Scientist: The target is the outer-membrane lipoprotein carrier protein of Halorhodospira halophila: GQLQALEDYYRDVETVQGVFNQFTLDDRGQVIEESSGDFAIHRPDRFHWSYAGPFSQEIIADGERLWVYDVELDQVTVRDQRAVLGSAPAQLLSGDYADLEELFELAETEDYVRLTPRDGGEAFDEARLGMRDGHPSALEIDDALGQVTRVELDEVRLNDAVDEERFRFEPPEGVDVYEADPDEGIR

The starting minibinder is: MEKIYVRIDTERFRVEDEDGEKGRYAIKLFFQDEDGKFLGAPQFDDLSEDEAKELIKEYSKYRR

Modelled complex:
């Protein structure tokens, strides 16, 4: 079933590469925003999520820091990777299973695994992760703000070699770098 | 005034401290004109849930 497929994914899959389509839905189920791009994941906790224009954005997790490069702004934001709550699809897919079980209650349905935060304020209200062909194929995230993010993965390749440079980021010369460090964000 | 569109990027951050505060939001609004020309992207940090909801409500009519 879906839960066994998810467990097998976290056990057996080290790298994932593919393309994605992302949709933001309002509280009436209408698509209000759409984006797409490509991604790579090297578990644990390393990923590169690349949004295609017109607002080009590169999100890179190197295992310690989360880098967001907003290309049109010539701006980089860097964060402690563990401080970003799992509203980003790649973050849910790149972690290890023990951390997932620690943070979320997992419930199998016929079509997906439902993730419910054990602490109601930690991430999102609910996420639904559908498995197909040994990998995640679709993810929906219901945030506390009343929006749903849906991500659909395609052209998925599992355990192929990846370019390790995808998971490293050096800000381009002259780019403004802003750090939102959780250690500094303590009240 | 020309027609504008916005993309709304919302991020939630875990703020771990002994006072029990659990999460805060940052919102970045990417403005562009109808031809796709970038017009600016203000960011709002350290938002409460209610503040984030109001900001999204204010700008959602410009999303596409």
């Amino acid at each position: 079933g879906q839960l066994q497929a998810l467990e097998d994914y976290y056990r057996d899959v080290e790298t994932v590469q593919g393309v994605f389509n992302q949709f933001t839905l309002d509280d009436r189920g209408q698509v209000i925003e759409e984006s797409s791009g490509d991604f790579a994941i090297h578990r644990p906790d390393r990923f590169h999520w690349s949004y295609a224009g017109p607002f080009s954005q590169e999100i890179i997790a190197d295992g310690e820091r989360l880098w967001v490069y907003d290309v049109e702004l010539d701006q980089v934001t860097v964060r402690d990777q563990r401080a970003v709550l799992g509203s980003a699809p790649a973050q849910l897919l790149s972690g290890d299973y023990a951390d997932l079980e620690e943070l979320f209650e997992l419930a199998e349905t016929e079509d997906y695994v439902r993730l419910t935060p054990r602490d109601g304020g930690e991430a999102f209200d609910e996420a639904r992760l559908g498995m197909r062909d040994g990998h995640p194929s679709a993810l929906e995230i219901d945030d506390a703000l009343g929006q749903v993010t849906r991500v659909e993965l395609d052209e998925v390749r599992l355990n192929d070699a990846v370019d390790e440079e995808r998971f490293r980021f050096e800000p381009p010369e002259g780019v403004d770098v802003y750090e939102a460090d959780p250690d500094e964000g303590i009240r | 005034m020309e027609k504008i569109y916005v993309r709304i990027d919302t991020e939630r951050f875990r703020v771990e401290d002994e006072d029990g505060e659990k999460g805060r939001y940052a919102i970045k609004l990417f403005f562009q004109d109808e031809d796709g020309k970038f017009l600016g992207a203000p960011q709002f940090d350290d938002l409460s849930e209610d503040e984030a909801k109001e900001l999204i409500k204010e700008y959602s009519k410009y999303r596409r």

Colleague: All structures and binding changes here are a model's predictions for each variant, not measurements.

Scientist: What happens with binder arginine 12 to asparagine and glutamate 21 to glutamine?

Colleague: The pair is computed to be unfavorable. In the parent, Arg12 on the first strand pairs its backbone with target Leu85, while Glu21 has no steady partner. The mutant cannot be placed reliably, so the cause is unclear.

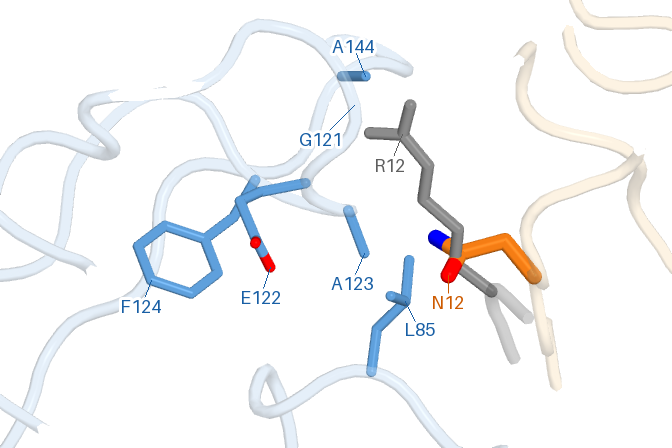
Arginine 12 to asparagine, old side chain gray and new orange, with target residues including Leu85 and Glu122 in blue. Here and below, any dashes link polar atoms that lie close in one sampled model; the text counts only contacts that most of the models share.

Scientist: And arginine 12 to leucine, lysine 28 to alanine and arginine 64 to lysine?

Colleague: These are also computed to be unfavorable, with no dependable pose. Alanine cannot keep the salt bridge from second-strand Lys28 to target Asp70, or its hydrogen bond to target Gln75, which may contribute.

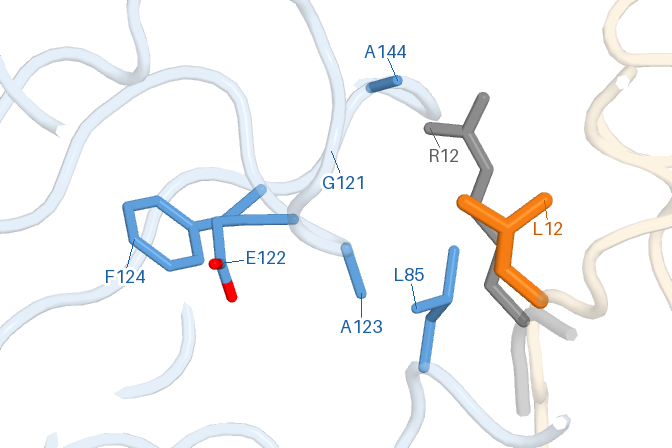
Arginine 12 to leucine, with target Leu85 and Glu122.

Scientist: What about glycine 23 to valine, glutamate 49 to valine and lysine 53 to arginine?

Colleague: Together they are computed to be unfavorable. On the parent's helix, Lys53 rests against target Leu145 and Glu49 grazes it, while second-strand Gly23 has no stable contact. The mutant's placement is too uncertain to explain the result.

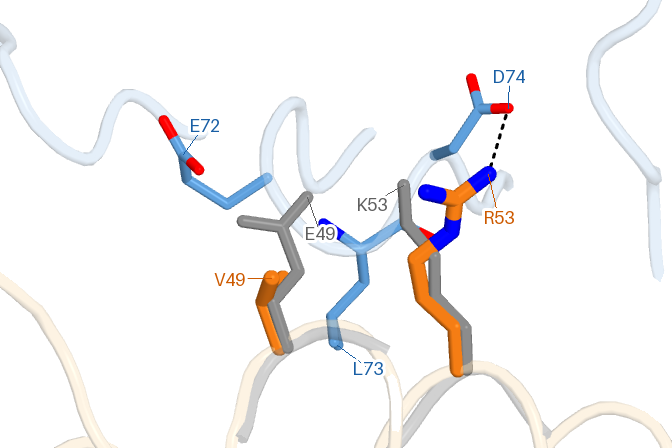
Lysine 53 to arginine and glutamate 49 to valine, parent overlaid on the new pose, with target Glu72, Leu73 and Asp74.

Scientist: Arginine 63 to leucine alone?

Colleague: That is computed to be unfavorable. The binder's loop residue Arg63 lies against target Ile32, forms a salt bridge with Glu33 and hydrogen-bonds to Gln147. No clear pose emerges, but leucine's side chain can supply neither polar interaction.

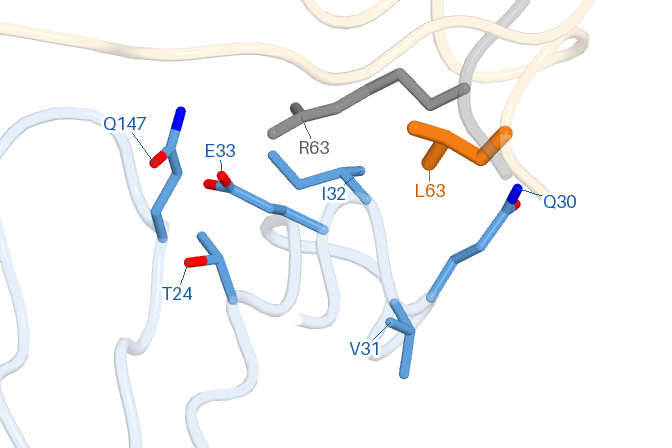
Arginine 63 to leucine, with target Ile32, Glu33 and Gln147.

Scientist: How do glutamate 11 to leucine and phenylalanine 13 to tyrosine fare?

Colleague: They are computed to be favorable, and this mutant becomes the parent. On the first strand, Leu11 trades a salt bridge with target Arg79 for packing against Arg79 and Val84, while binder Asp45 takes over the charge pairing. Tyr13 only brushes those two target residues, where Phe13 packed, so its contacts suggest no obvious benefit.

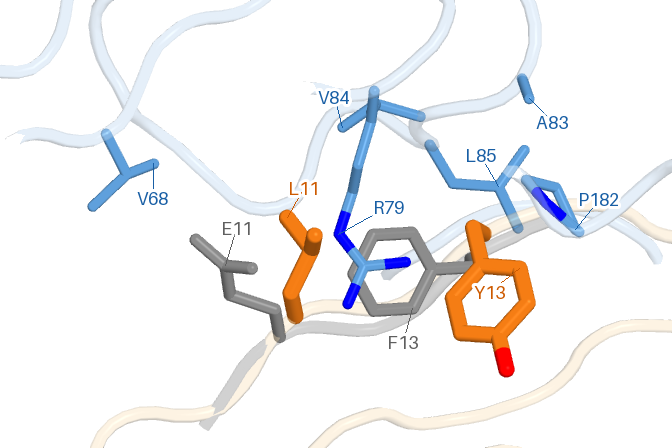
Phenylalanine 13 to tyrosine and glutamate 11 to leucine, with target Arg79 and Val84.

Scientist: Then tyrosine 13 to arginine with phenylalanine 30 to asparagine?

Colleague: This is computed to be strongly unfavorable, without a reliable pose. The parent's second-strand Phe30 sits against target Phe55, Asp70 and Leu73. Small, polar asparagine probably suits that largely hydrophobic patch poorly, though losing Tyr13 may also matter.

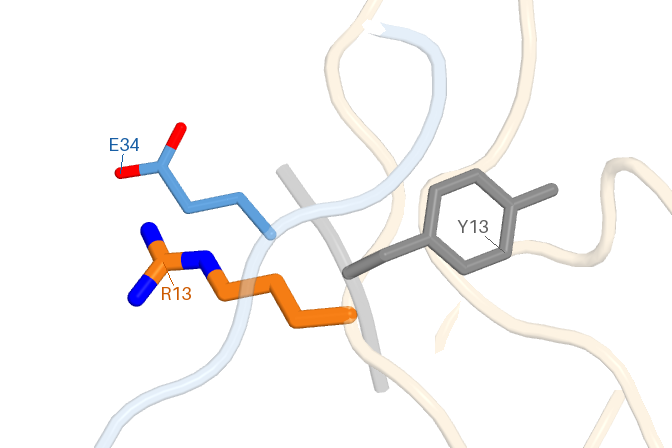
Tyrosine 13 to arginine, parent overlaid on the new pose, with target Glu34.

Scientist: Tyrosine 13 to valine with phenylalanine 38 to isoleucine?

Colleague: Again the result is computed to be strongly unfavorable. The binder loses two aromatic rings, including one in a loop that meets target Phe55 and Leu73. The docking is uncertain, and the two effects cannot be separated.

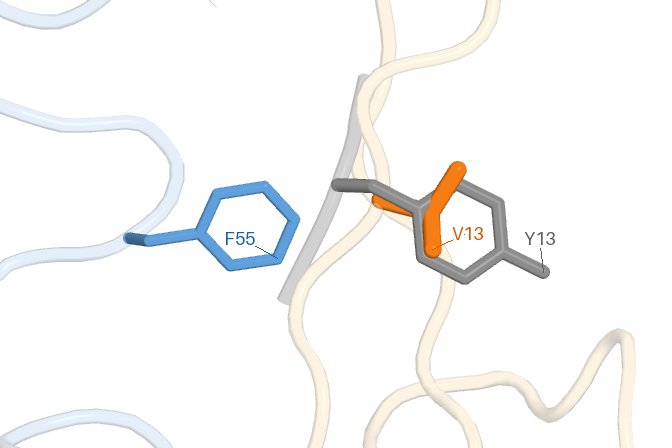
Tyrosine 13 to valine, parent overlaid on the new pose, with target Phe55.

Scientist: What does threonine 10 to histidine do?

Colleague: It is computed to be highly unfavorable. First-strand Thr10 only skims target Leu145, which hardly explains so large an effect. A bulky ring may not fit there, but there is no trustworthy pose to check.

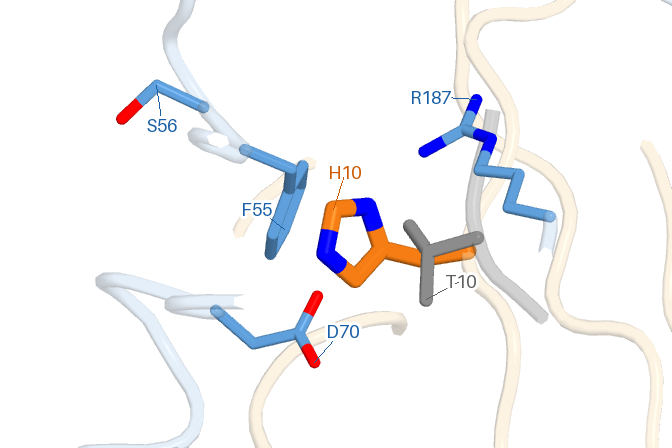
Threonine 10 to histidine, parent overlaid on the new pose, with target Phe55, Ser56 and Asp70.

Scientist: And tyrosine 13 to phenylalanine by itself?

Colleague: The reversal is computed to be strongly unfavorable and leaves the pose unresolved. Only a hydroxyl is removed, so that group appears important alongside binder Leu11, although Tyr13's light contacts do not show why.

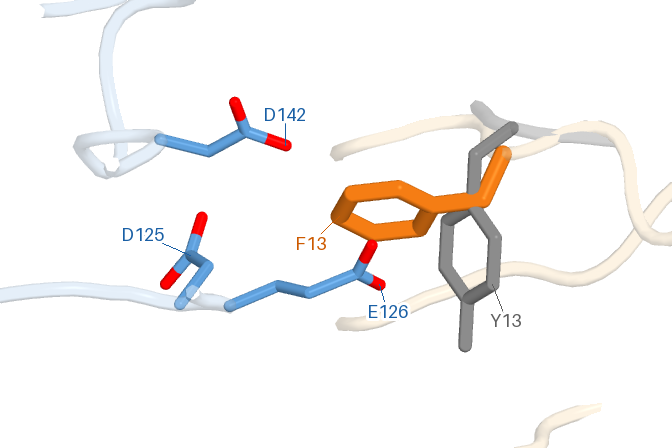
Tyrosine 13 to phenylalanine, parent overlaid on the new pose, with target Asp125, Glu126 and Asp142.

Scientist: Valine 6 to arginine and isoleucine 8 to asparagine?

Colleague: These are computed to be very unfavorable, with no settled placement. In the parent, Val6 has no steady target contact and Ile8 just grazes target Glu33. Both are beta-branched and suit strands, so replacing them may disturb the binder's own fold.

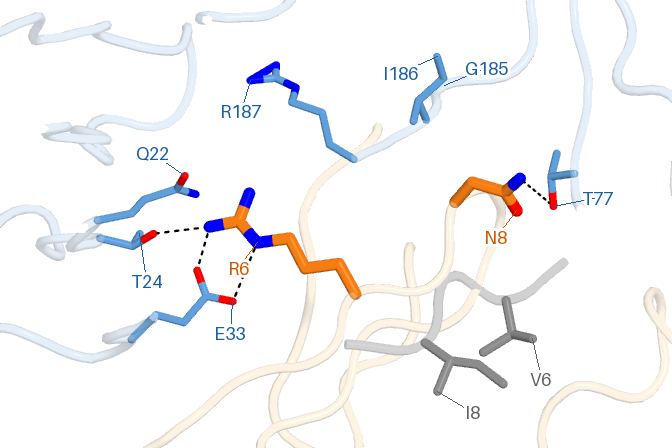
Valine 6 to arginine and isoleucine 8 to asparagine, parent overlaid on the new pose, with target Thr24 and Glu33.

Scientist: What about arginine 14 to lysine and isoleucine 56 to valine?

Colleague: They are computed to be neutral, so the parent stays. Lys14 preserves the first strand's backbone pairing with target Ala83 and packing against Leu85. On the helix, Val56 still meets target Leu145 and also touches Gln147. Both mutations conserve the chemistry.

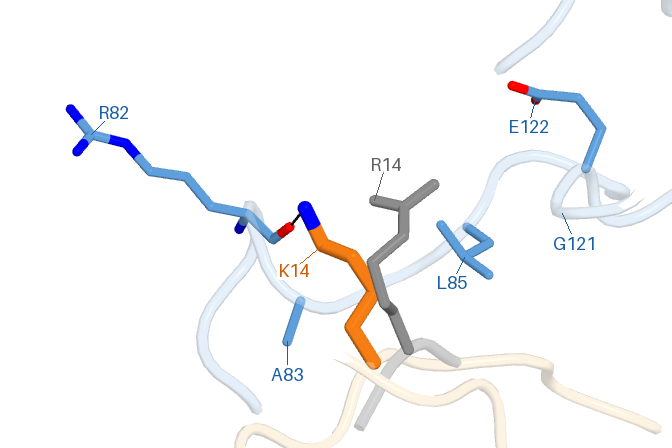
Arginine 14 to lysine, with target Arg82, Ala83 and Leu85.

Scientist: Alanine 52 to phenylalanine with arginine 63 to tyrosine?

Colleague: That pair is computed to be strongly unfavorable, and its pose is unreliable. Helix residue Ala52 already lies against target Leu145, so a ring may crowd it. Tyrosine at 63, like leucine, also cannot form the salt bridge to target Glu33.

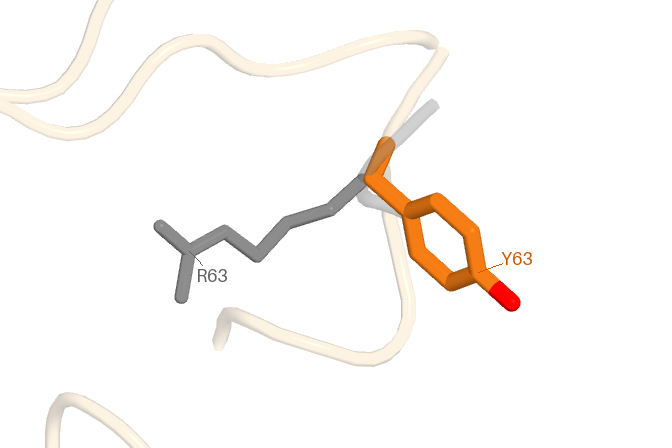
Arginine 63 to tyrosine, parent overlaid on the new pose, with no target residue near enough to draw.

Scientist: Arginine 12 to alanine?

Colleague: This mutation is computed to be favorable and is carried forward. Ala12 keeps the backbone hydrogen bond and packing with target Leu85, giving up a hydrogen bond to the backbone of target Glu122. Strand pairing needs no long side chain, and a small one may fit more easily. The asparagine and leucine mutants are consistent with that, though both carry other mutations.

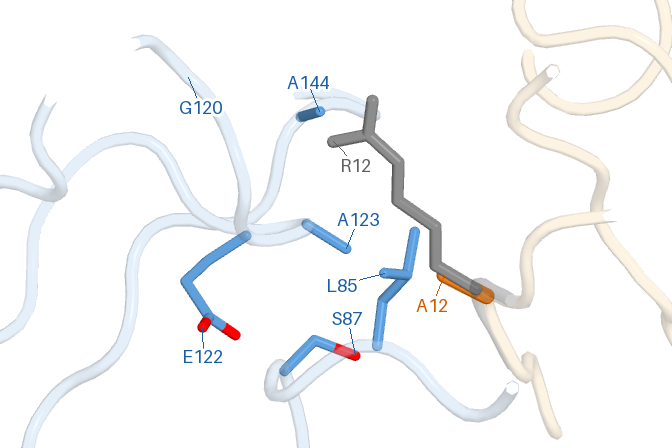
Arginine 12 to alanine, with target Leu85, Ser87 and Glu122.

Scientist: How about lysine 28 to arginine?

Colleague: It is computed to be neutral and is not kept. Arg28 retains the salt bridge to target Asp70 and hydrogen bond to Gln75, and adds contact with Leu73, while binder Phe30 loses target Phe55. Either positive residue seems to serve.

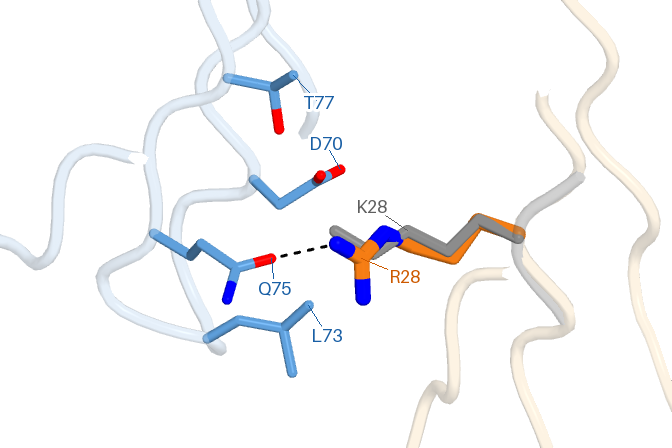
Lysine 28 to arginine, with target Asp70, Leu73 and Gln75.

Scientist: Arginine 14 to phenylalanine, glutamine 32 to tyrosine and isoleucine 56 to glutamine?

Colleague: The combination is computed to be unfavorable. Phe14 keeps the strand pairing but loses a hydrogen bond to the backbone of target Arg82, and Tyr32 still meets target Phe55. Gln56 hydrogen-bonds to target Gln147 but no longer covers Leu145. Binder Arg7 and Phe30 also lose contacts, so the cost may be shared.

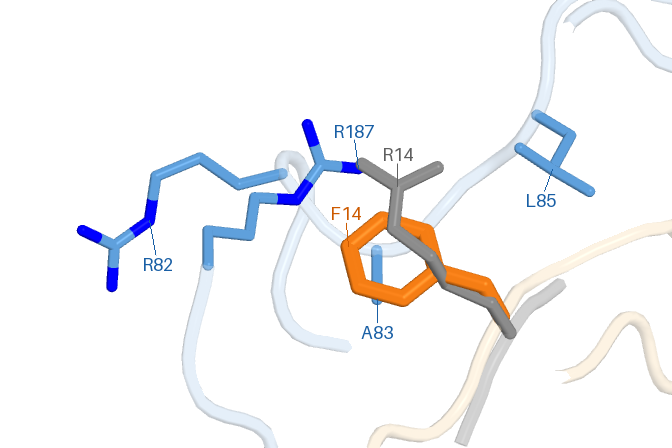
Arginine 14 to phenylalanine, with target Arg82, Ala83, Leu85 and Arg187.

Scientist: And arginine 7 to histidine, aspartate 9 to asparagine and arginine 14 to lysine?

Colleague: These first-strand mutations are computed to be neutral, leaving the parent in place. His7 still lies against target Glu33 and Phe55, and Lys14 holds the backbone pairing. Asn9 keeps a hydrogen bond to target Gln57 while removing a negative charge near target Asp70, but the set brings no net gain.

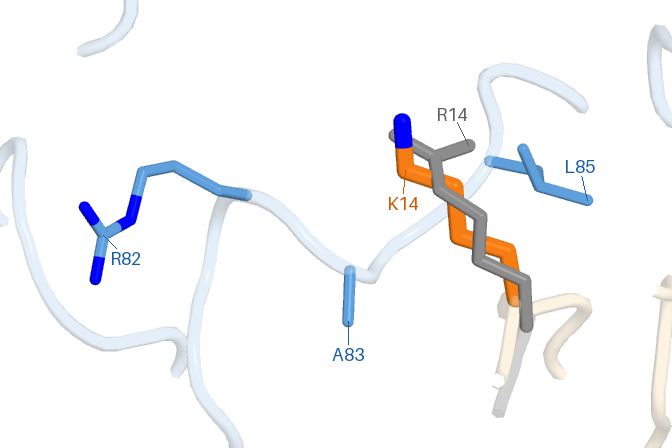
Arginine 14 to lysine, with target Arg82, Ala83 and Leu85.

Scientist: What of aspartate 9 to asparagine, glycine 23 to valine and phenylalanine 38 to leucine?

Colleague: This mutant is computed to be favorable and becomes the parent. Val23 adds hydrophobic contact with target Leu85, and Leu38 maintains packing against target Phe55 and Leu73. Asn9 loses the hydrogen bond to target Gln57 but may ease repulsion from Asp70. None earns sole credit, especially as Val23 and Asn9 each also appear in a mutant that does not improve.

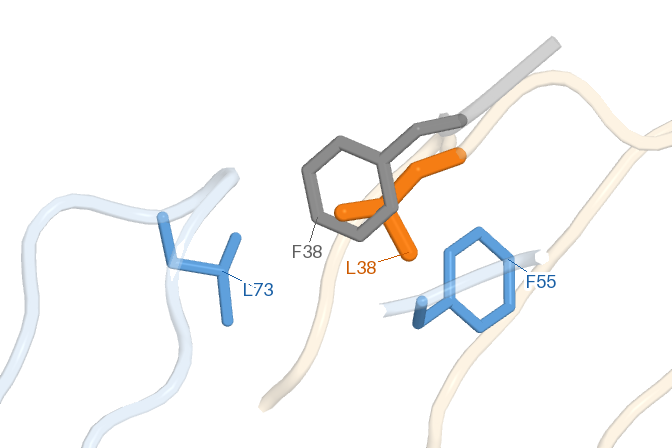
Phenylalanine 38 to leucine, with target Phe55 and Leu73.

Scientist: Tyrosine 13 to phenylalanine with leucine 38 to phenylalanine?

Colleague: They are computed to be unfavorable. Phe13 keeps target Ala83 and adds Pro182, and Phe38 has the same partners as leucine, so local contacts do not explain it. Elsewhere, binder Arg7 stops packing against target Phe55, and binder Ile8 loses its backbone hydrogen bond to target Glu33.

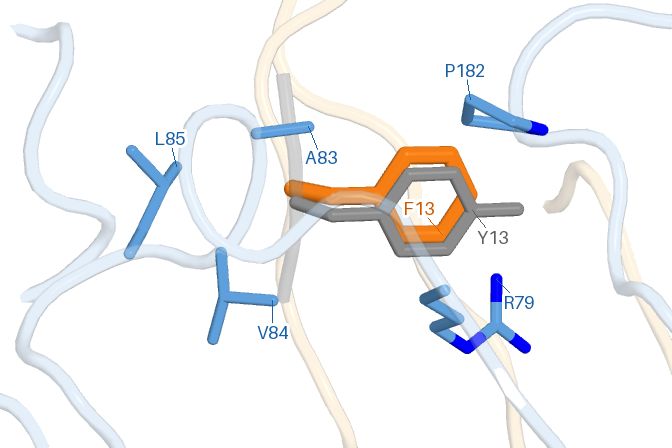
Tyrosine 13 to phenylalanine, with target Ala83 and Pro182.

Scientist: Arginine 14 to lysine, aspartate 46 to tyrosine and glutamate 49 to isoleucine?

Colleague: The set is computed to be neutral and is not adopted. Lys14 again preserves the backbone pairing, and Ile49 remains peripheral. Loop residue Tyr46 reaches target Gly185 and Ile186, but binder Glu16 now sits near the like-charged target Asp183, perhaps offsetting that.

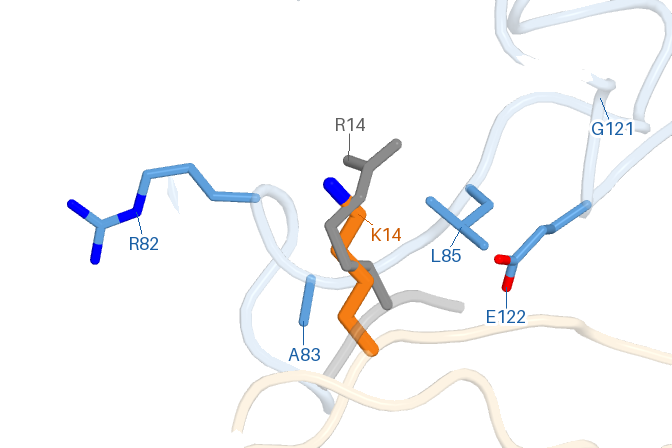
Arginine 14 to lysine, with target Ala83, Leu85 and Gly121.

Scientist: Which design ranks highest overall?

Colleague: The one carrying Asn9, Leu11, Ala12, Tyr13, Val23 and Leu38. It is computed to be far more favorable than the start, with moderate confidence in its interface: MEKIYVRINTLAYRVEDEDGEKVRYAIKLFFQDEDGKLLGAPQFDDLSEDEAKELIKEYSKYRR

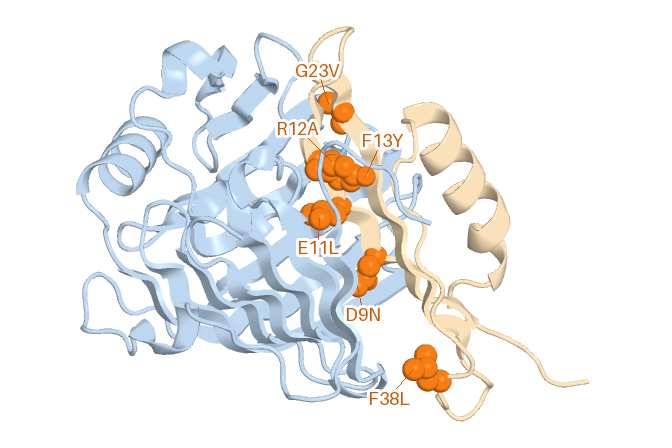
The final complex, target pale blue and binder pale orange, with side chains that differ from the start as orange spheres.

Scientist: So what does this target want from a binder?

Colleague: The predictions favor a strand whose positions 12 and 14 pair with the backbone of target Leu85 and Ala83, with alanine at 12 and arginine or lysine at 14. Leucine at 11 is favored together with tyrosine at 13. Nonpolar binder residues cover the target's hydrophobic patches: Val23 on Leu85, Phe30 and Leu38 around Phe55, and Ala52 and Ile56 on Leu145. Complementary charges join binder Lys28, Asp45 and Arg63 to target Asp70, Arg79 and Glu33, respectively.

The predictions argue against replacing binder Tyr13, even with phenylalanine, putting histidine at 10, or removing the charge at 63. Less directly, since the evidence comes from combined mutations, they discourage polar residues at 6, 8, 30 and 56, and a bulky ring at 52.